The target was human spectrin beta chain, non-erythrocytic 5 (SPTBN5): TPTMEGSLEFKQHLLPGGRQPSSSSWDSCRGNLQGSSLSLFLDERMAAEKVASIALLDLTGARCERLRGRHGRKHTFSLRLTSGAEILFAAPSEEQAESWWRALGSTAA

The starting binder was a nanobody, numbered sequentially along its chain: DVQLVESGGGLVQPGGSLRLSCAASGFMFRSYAVGWFRQAPGKEREFIGGISFRGQTWYYAVSVKGRFTISRDNSKNTLYLQMNSLRPEDTAVYYCAAKTGLSWELPSDYDYWGQGTLVTVSS

In silico complex, binder last:
């Protein structure tokens, strides 16, 4: 049973090592937070079957920060991993962004 | 069985162009990020670029930026590498590879590999 799950958009702002991608745009996924891991899946069906996740993110030592409508989306937060990668997320509503932020913040140490 | 099969390699003159294809089967290609690597004789395998599962994010090594273009067609389970302004130092075996996750540059980040296709740039 996940701590949190739902639809998100995401954008890879920094790659591991803190390097910028040559280009990055917002993409959609289904997020699933369980334990200290955030899994991203293509859609709800893939998430329900837990098959072929597009990313598995270790939140140990991660930093989660609320963003107030930056990068072309309204309900945003960022996740900075110890690897130096930074992923921006957008939720469908401010309420959901707040819920994600709290859940991710309580998991990140 | 998972397969990645490169094609399109060959001999080309300096300044020329070549397009490589990588056909995927046996796995859900559309959920994988994909990359191209190359290995010249006597050298380590070098990451040259990658593209995310829907093509929303891409990254090129400095050595090929502006000359090479990676693209993918998820409806055909195919990854492409367009190589322009080729130089003798681009001579190498070119490999396609697929992974999940967000890191790009290390061969250990990749789950599946093709067998490679040889590109020779010579007069």
């Amino acid at each position: 049973t996940p701590t949190m799950e739902g639809s998100l958009e995401f954008k890879q702002h920094l790659l591991p090592g803190g390097r910028q991608p040559s280009s990055s745009s917002w993409d959609s996924c289904r997020g699933n937070l369980q334990g200290s891991s955030l899994s991203l899946f293509l859609d709800e069906r893939m998430a329900a079957e837990k098959v072929a996740s597009i990313a598995l993110l270790d939140l140990t030592g991660a930093r989660c920060e609320r963003l107030r409508g930056r990068h072309g989306r309204k309900h945003t937060f960022s996740l900075r991993l110890t690897s130096g990668a930074e992923i921006l997320f957008a939720a469908p509503s401010e309420e959901q962004a707040e819920s994600w932020w709290r859940a991710l913040g309580s998991t990140a140490a | 069985d998972v397969q990645l099969v490169e094609s399109g390699g060959g001999l080309v003159q300096p300044g020329g162009s070549l397009r490589l294809s990588c056909a995927a089967s046996g796995f859900m290609f559309r959920s994988y990020a994909v990359g191209w690597f190359r290995q010249a004789p006597g050298k380590e395998r070098e990451f040259i670029g990658g593209i995310s599962f829907r093509g929303q994010t891409w990254y090129y090594a400095v050595s090929v930026k502006g000359r090479f273009t990676i693209s993918r067609d998820n409806s055909k389970n195919t990854l492409y590498l367009q190589m322009n302004s080729l130089r003798p130092e681009d001579t190498a075996v070119y490999y396609c590879a697929a992974k999940t996750g967000l890191s790009w540059e290390l061969p250990s980040d990749y789950d599946y590999w093709g067998q490679g296709t040889l590109v020779t740039v010579s007069s």

Every structure and every effect on binding described here came from computation, not from experiment.

The first step was Gln56Met, in the binder's CDR2. Gln56 lay against the target's Ser25 and Asp27, and its backbone was hydrogen-bonded to that of Ser25. Introducing Gln56Met sharply lowered the predicted affinity, so the starting design remained the incumbent. The variant could not be placed reliably on the target. Methionine is about as long as glutamine but lacks its amide, which suggested that a polar group mattered beside Asp27.

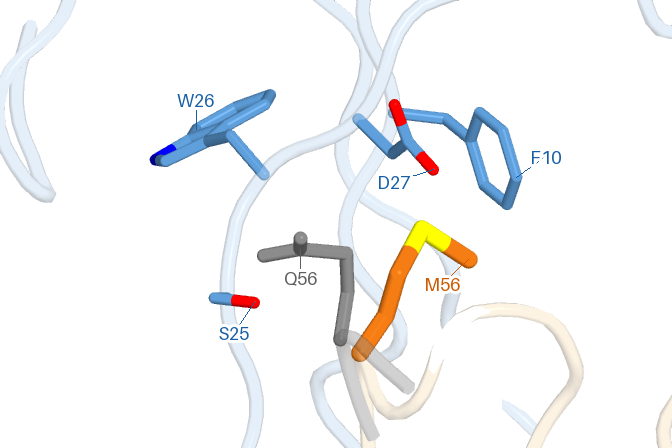
Gln56Met is shown with the old side chain in gray, the new one in orange, and the target's Phe10, Ser25, Trp26 and Asp27 in blue. The close-ups each come from a single predicted structure, whose polar contacts are dashed; only those that persist from model to model count as bonds in the text.

Next came Arg54Glu, also in CDR2. Arg54 rested on the target's Asp27, formed a salt bridge with it, and hydrogen-bonded to Ser28 and the backbone of Leu42. Of the incumbent and this variant, the better predicted binder was the incumbent, by far. No dependable bound arrangement emerged, probably because reversing the charge turned an attraction to Asp27 into a repulsion and removed arginine's hydrogen-bond donors.

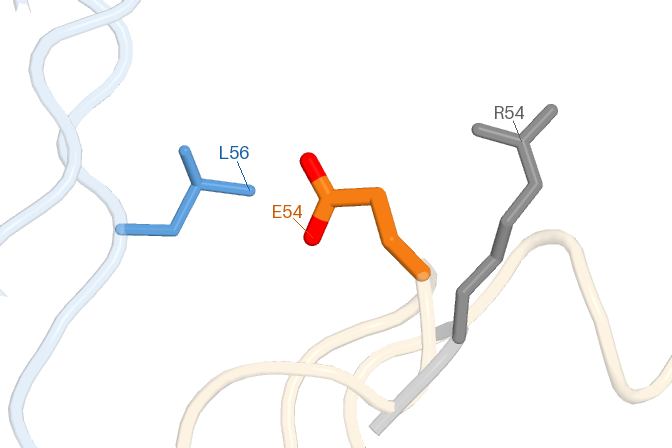
Arg54Glu is shown near the target's Leu56, with the old binder laid onto the new pose.

Gln56Tyr returned to the glutamine beside the target's Ser25 and Asp27. Predicted affinity increased relative to the incumbent, and the change was carried forward. Tyr56 kept the backbone pairing with Ser25 and leaned on Asp27. No new contact explained the gain, though tyrosine may have offered a firmer packing surface while retaining a polar tip.

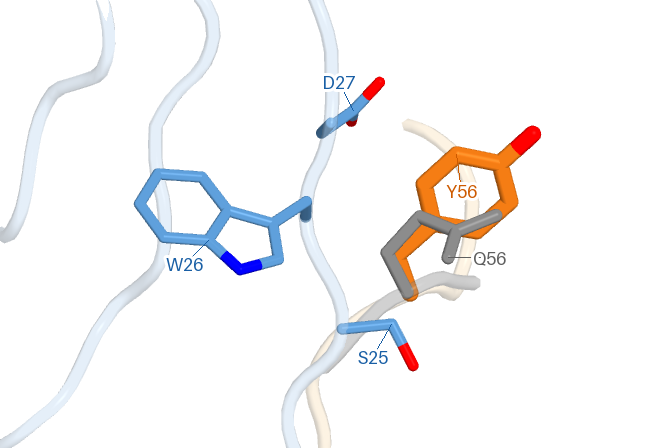
Gln56Tyr is shown with the target's Ser25, Trp26 and Asp27.

In CDR3, Leu102Met replaced a leucine that touched the target's Gln12, Ala55 and Ile87 and hydrogen-bonded to Gln12 through its own backbone. Carrying this change, the binder formed a weaker modelled interaction than the incumbent, and leucine stayed. Met102 held on to Gln12 and Ala55 and reached Phe10, but lost Ile87. Elsewhere, the binder's Tyr59 met the target's Gln20, while its Arg30, Ser31 and Arg54 all let go of the target's Leu42. A flexible, unbranched chain may have filled this largely hydrophobic patch less snugly.

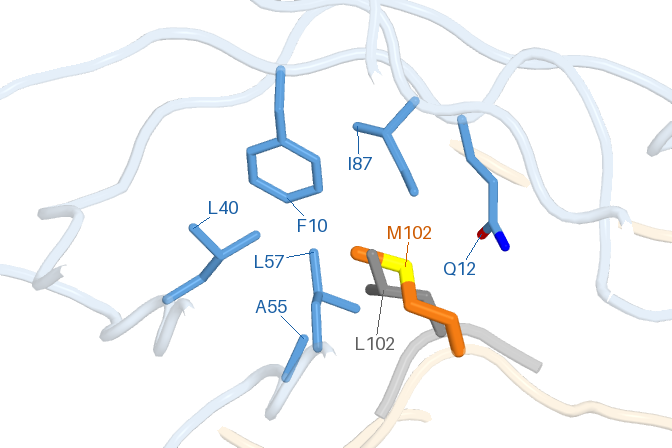
Leu102Met is shown among the target's Phe10, Gln12, Leu40, Ala55, Leu57 and Ile87.

Trp104His altered a CDR3 tryptophan that lay against the target's Leu15. The step was a large setback for predicted binding and was not kept. The model gave no trustworthy placement for the variant. Histidine is smaller and more polar than tryptophan, so it probably covered the leucine poorly despite being aromatic.

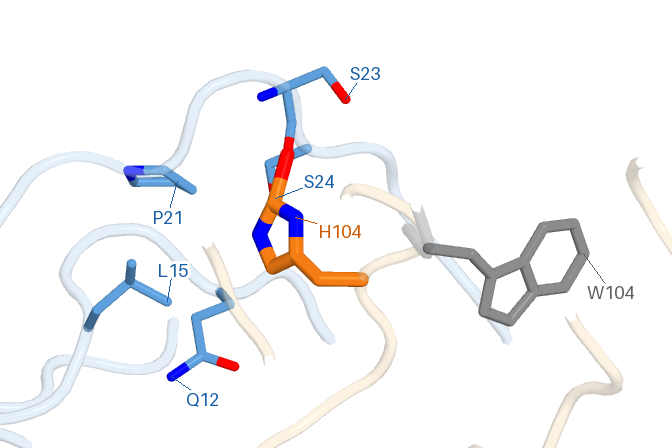
Trp104His is shown with the target's Gln12, Leu15, Pro21, Ser23 and Ser24, the old binder overlaid on the new pose.

Leu102Phe revisited the leucine that contacted the target's Gln12, Ala55 and Ile87. The outcome was a gain in predicted binding, and this variant became the incumbent. Phe102 preserved those contacts and the backbone hydrogen bond while adding Phe10, Leu40 and Leu57, although the binder's Ser103 lost touch with the target's Pro16. The broad, rigid ring seemed to span a patch that leucine and methionine had only partly covered.

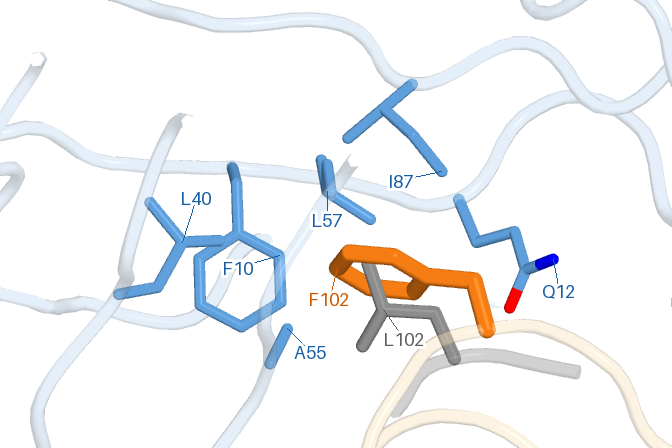
Leu102Phe is shown among the target's Phe10, Gln12, Leu40, Ala55, Leu57 and Ile87.

Back in CDR2, Phe53Leu replaced a ring nestled against the target's Phe10, Asp27, Leu42 and Ile54. Introducing it greatly lowered the computed affinity, and the incumbent stood. The variant's position on the target was left uncertain. Leucine is also hydrophobic, so the likely deficit was the size or flat face of the ring.

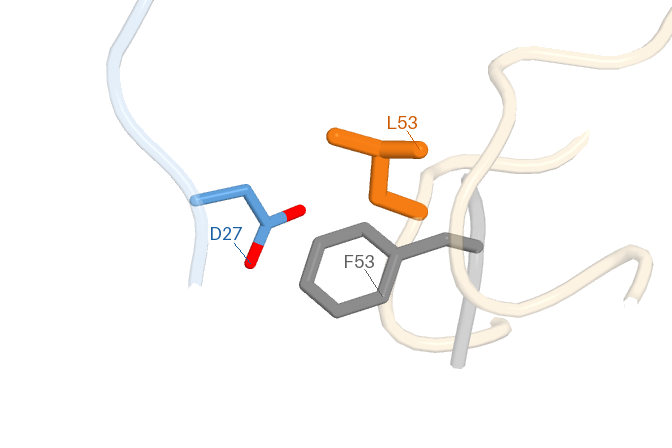
Phe53Leu is shown near the target's Asp27, with the old binder superimposed on the new pose.

Glu105Trp changed the CDR3 glutamate that formed a salt bridge with the target's Arg19. Between this variant and the incumbent, the prediction strongly favored the incumbent. No reliable complex was obtained. Tryptophan can stack against arginine, but here it apparently could not substitute for a negative charge.

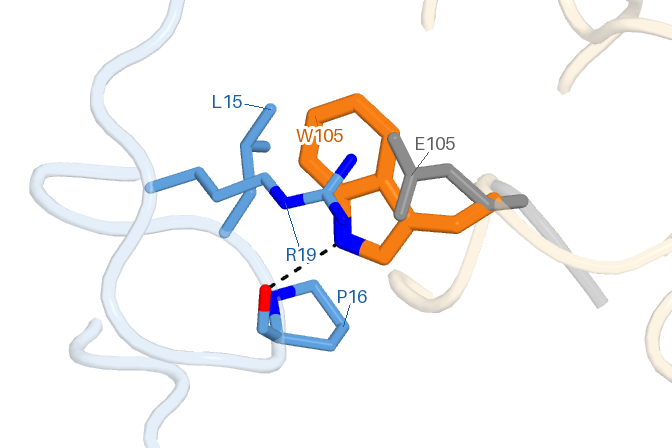
Glu105Trp is shown with the target's Leu15, Pro16 and Arg19.

Phe53Met put a flexible chain where phenylalanine met the target's Phe10, Asp27, Leu42 and Ile54. Expected affinity fell steeply relative to the incumbent, and the change was dropped. As with leucine, the binder had no well-defined placement, which strengthened the inference that hydrophobicity without a ring was insufficient here.

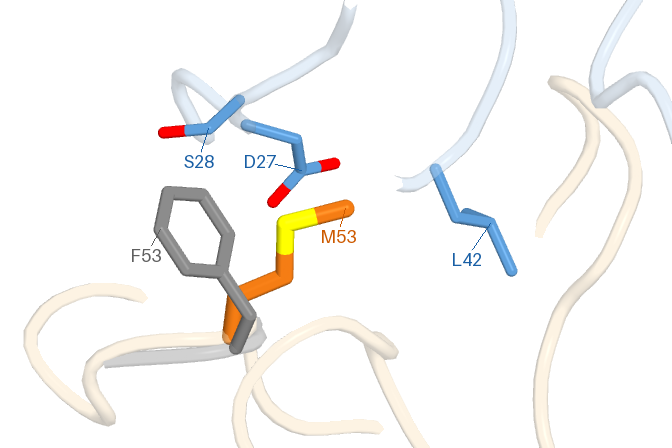
Phe53Met is shown with the target's Asp27, Ser28 and Leu42, the old binder laid onto the new pose.

Phe53Trp exchanged the same phenylalanine, with the same neighbors, for tryptophan. With this change the binder formed a stronger predicted interaction and became the incumbent. Trp53 kept only Phe10 and Ile54 as target partners. Meanwhile, in CDR1, Arg30 gained a salt bridge to the target's Asp43, and Ser31 left the target's Leu42 and hydrogen-bonded to the backbone of its Ala52. The larger ring may have preserved aromatic packing while letting the neighboring loop settle more favorably.

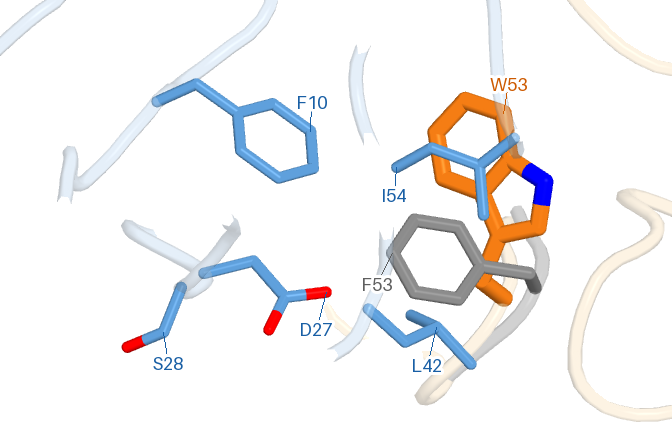
Phe53Trp is shown with the target's Phe10, Asp27, Ser28, Leu42 and Ile54.

Glu105Asn placed a neutral amide where glutamate paired with the target's Arg19. In the prediction this was a major setback, so glutamate was retained. The variant lacked a credible bound structure. Since a small polar residue and a bulky aromatic one had both fared badly, the missing charge was the simplest explanation.

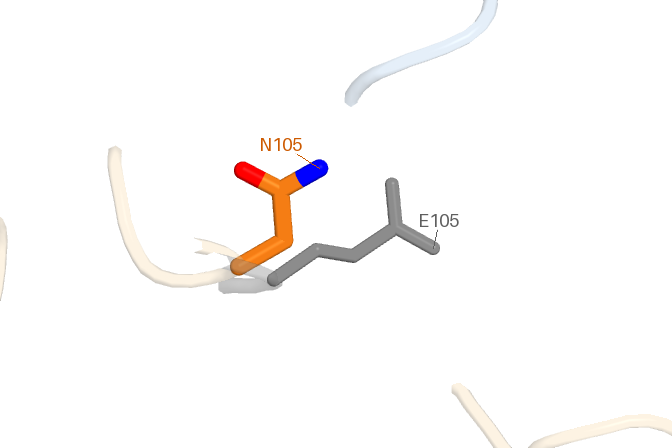
Glu105Asn is shown with the old binder overlaid on the new pose and no target residue close enough to draw.

Trp58Thr changed a CDR2 residue that rested on the target's Ser23 and paired, backbone to backbone, with Ser22 and Ser23. The result was a gain in computed binding, and the change was carried forward. Thr58 gave up the packing but kept the backbone bonds. The binder's Tyr56 traded packing against the target's Ser25 for a further hydrogen bond to it, and the binder's Arg30 no longer sat near the target's like-charged Arg45. Threonine favors extended strands, so it may have supported this pairing better than tryptophan.

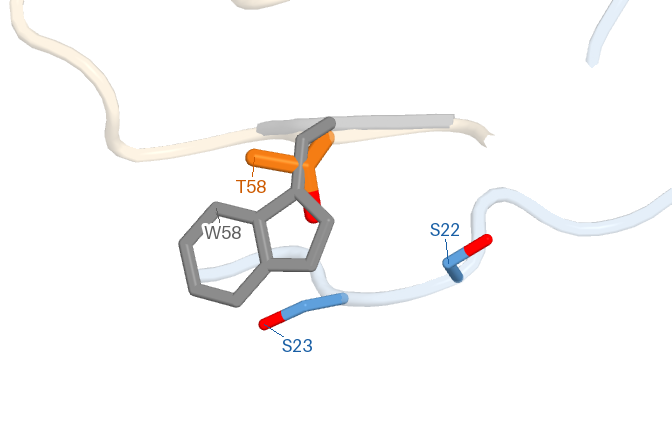
Trp58Thr is shown beside the target's Ser22 and Ser23.

Tyr56Ser replaced the tyrosine that leaned on the target's Asp27 and bonded through its backbone to Ser25. Introducing it left predicted affinity about the same, and the incumbent kept its place. Ser56 maintained those contacts and added a hydrogen bond to Asp27, while the binder's Ser31 lost its bond to the target's Ala52. The ring therefore seemed dispensable; glutamine, tyrosine and serine shared a hydrogen-bond donor that methionine lacked.

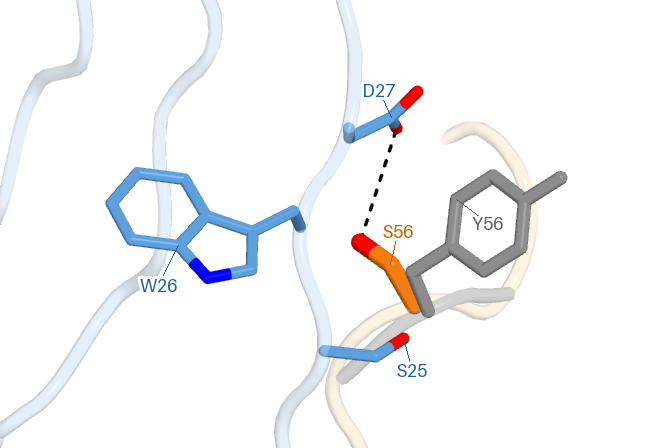
Tyr56Ser is shown with the target's Ser25, Trp26 and Asp27.

Phe102Thr replaced the ring that contacted the target's Phe10, Gln12, Leu40, Ala55, Leu57 and Ile87. The outcome was a large loss of predicted binding, and phenylalanine stayed. Thr102 touched only Ala55, and the backbone bond to Gln12 was gone. In CDR1, Arg30 and Ser31 shifted from the target's Leu42 and Ala52 onto its Met46, bringing Arg30 back near the target's Arg45. Threonine was probably too small and polar to anchor CDR3 in this patch.

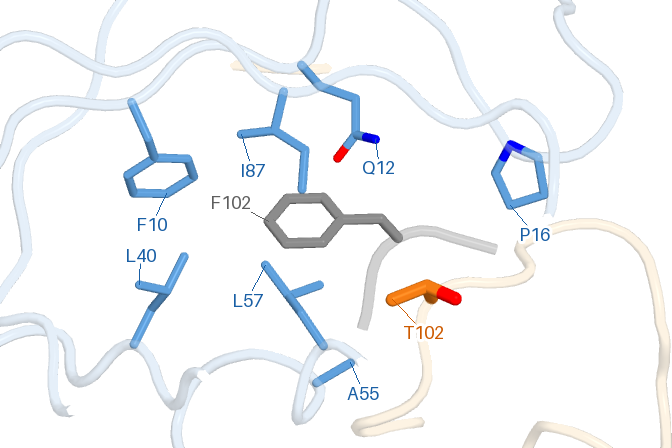
Phe102Thr is shown among the target's Phe10, Gln12, Pro16, Leu40, Ala55, Leu57 and Ile87.

The best design overall carried Phe53Trp, Gln56Tyr, Trp58Thr and Leu102Phe, and was predicted to bind far better than the start: DVQLVESGGGLVQPGGSLRLSCAASGFMFRSYAVGWFRQAPGKEREFIGGISWRGYTTYYAVSVKGRFTISRDNSKNTLYLQMNSLRPEDTAVYYCAAKTGFSWELPSDYDYWGQGTLVTVSS

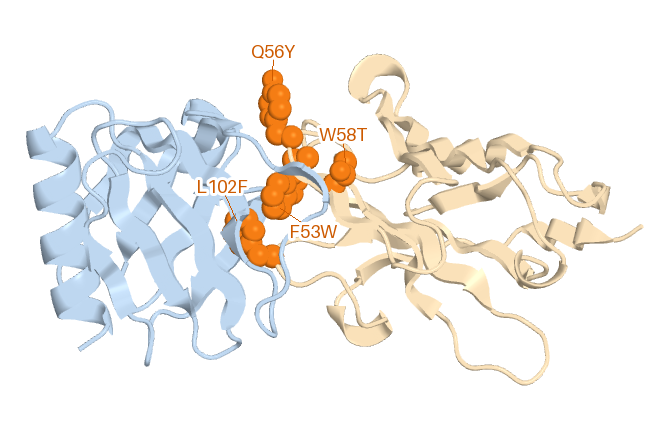
The final complex is shown with the target in pale blue, the binder in pale orange, and the side chains that differ from the start as orange spheres.

Taken together, the predictions favored large aromatic side chains at three binder positions: tryptophan at 53 against the target's Phe10 and Ile54, phenylalanine at 102 across the patch around the target's Ala55 and Ile87, and tryptophan at 104 over the target's Leu15. They also favored complementary charges, with the binder's Arg54 facing the target's Asp27 and its Glu105 facing the target's Arg19. Where CDR2 paired with the target's backbone, bulk appeared less important: threonine suited position 58, and either tyrosine or serine suited 56. The predictions argued against methionine at 56, non-aromatic residues at 53 or 102, histidine at 104, reversing the charge at 54 and removing it at 105.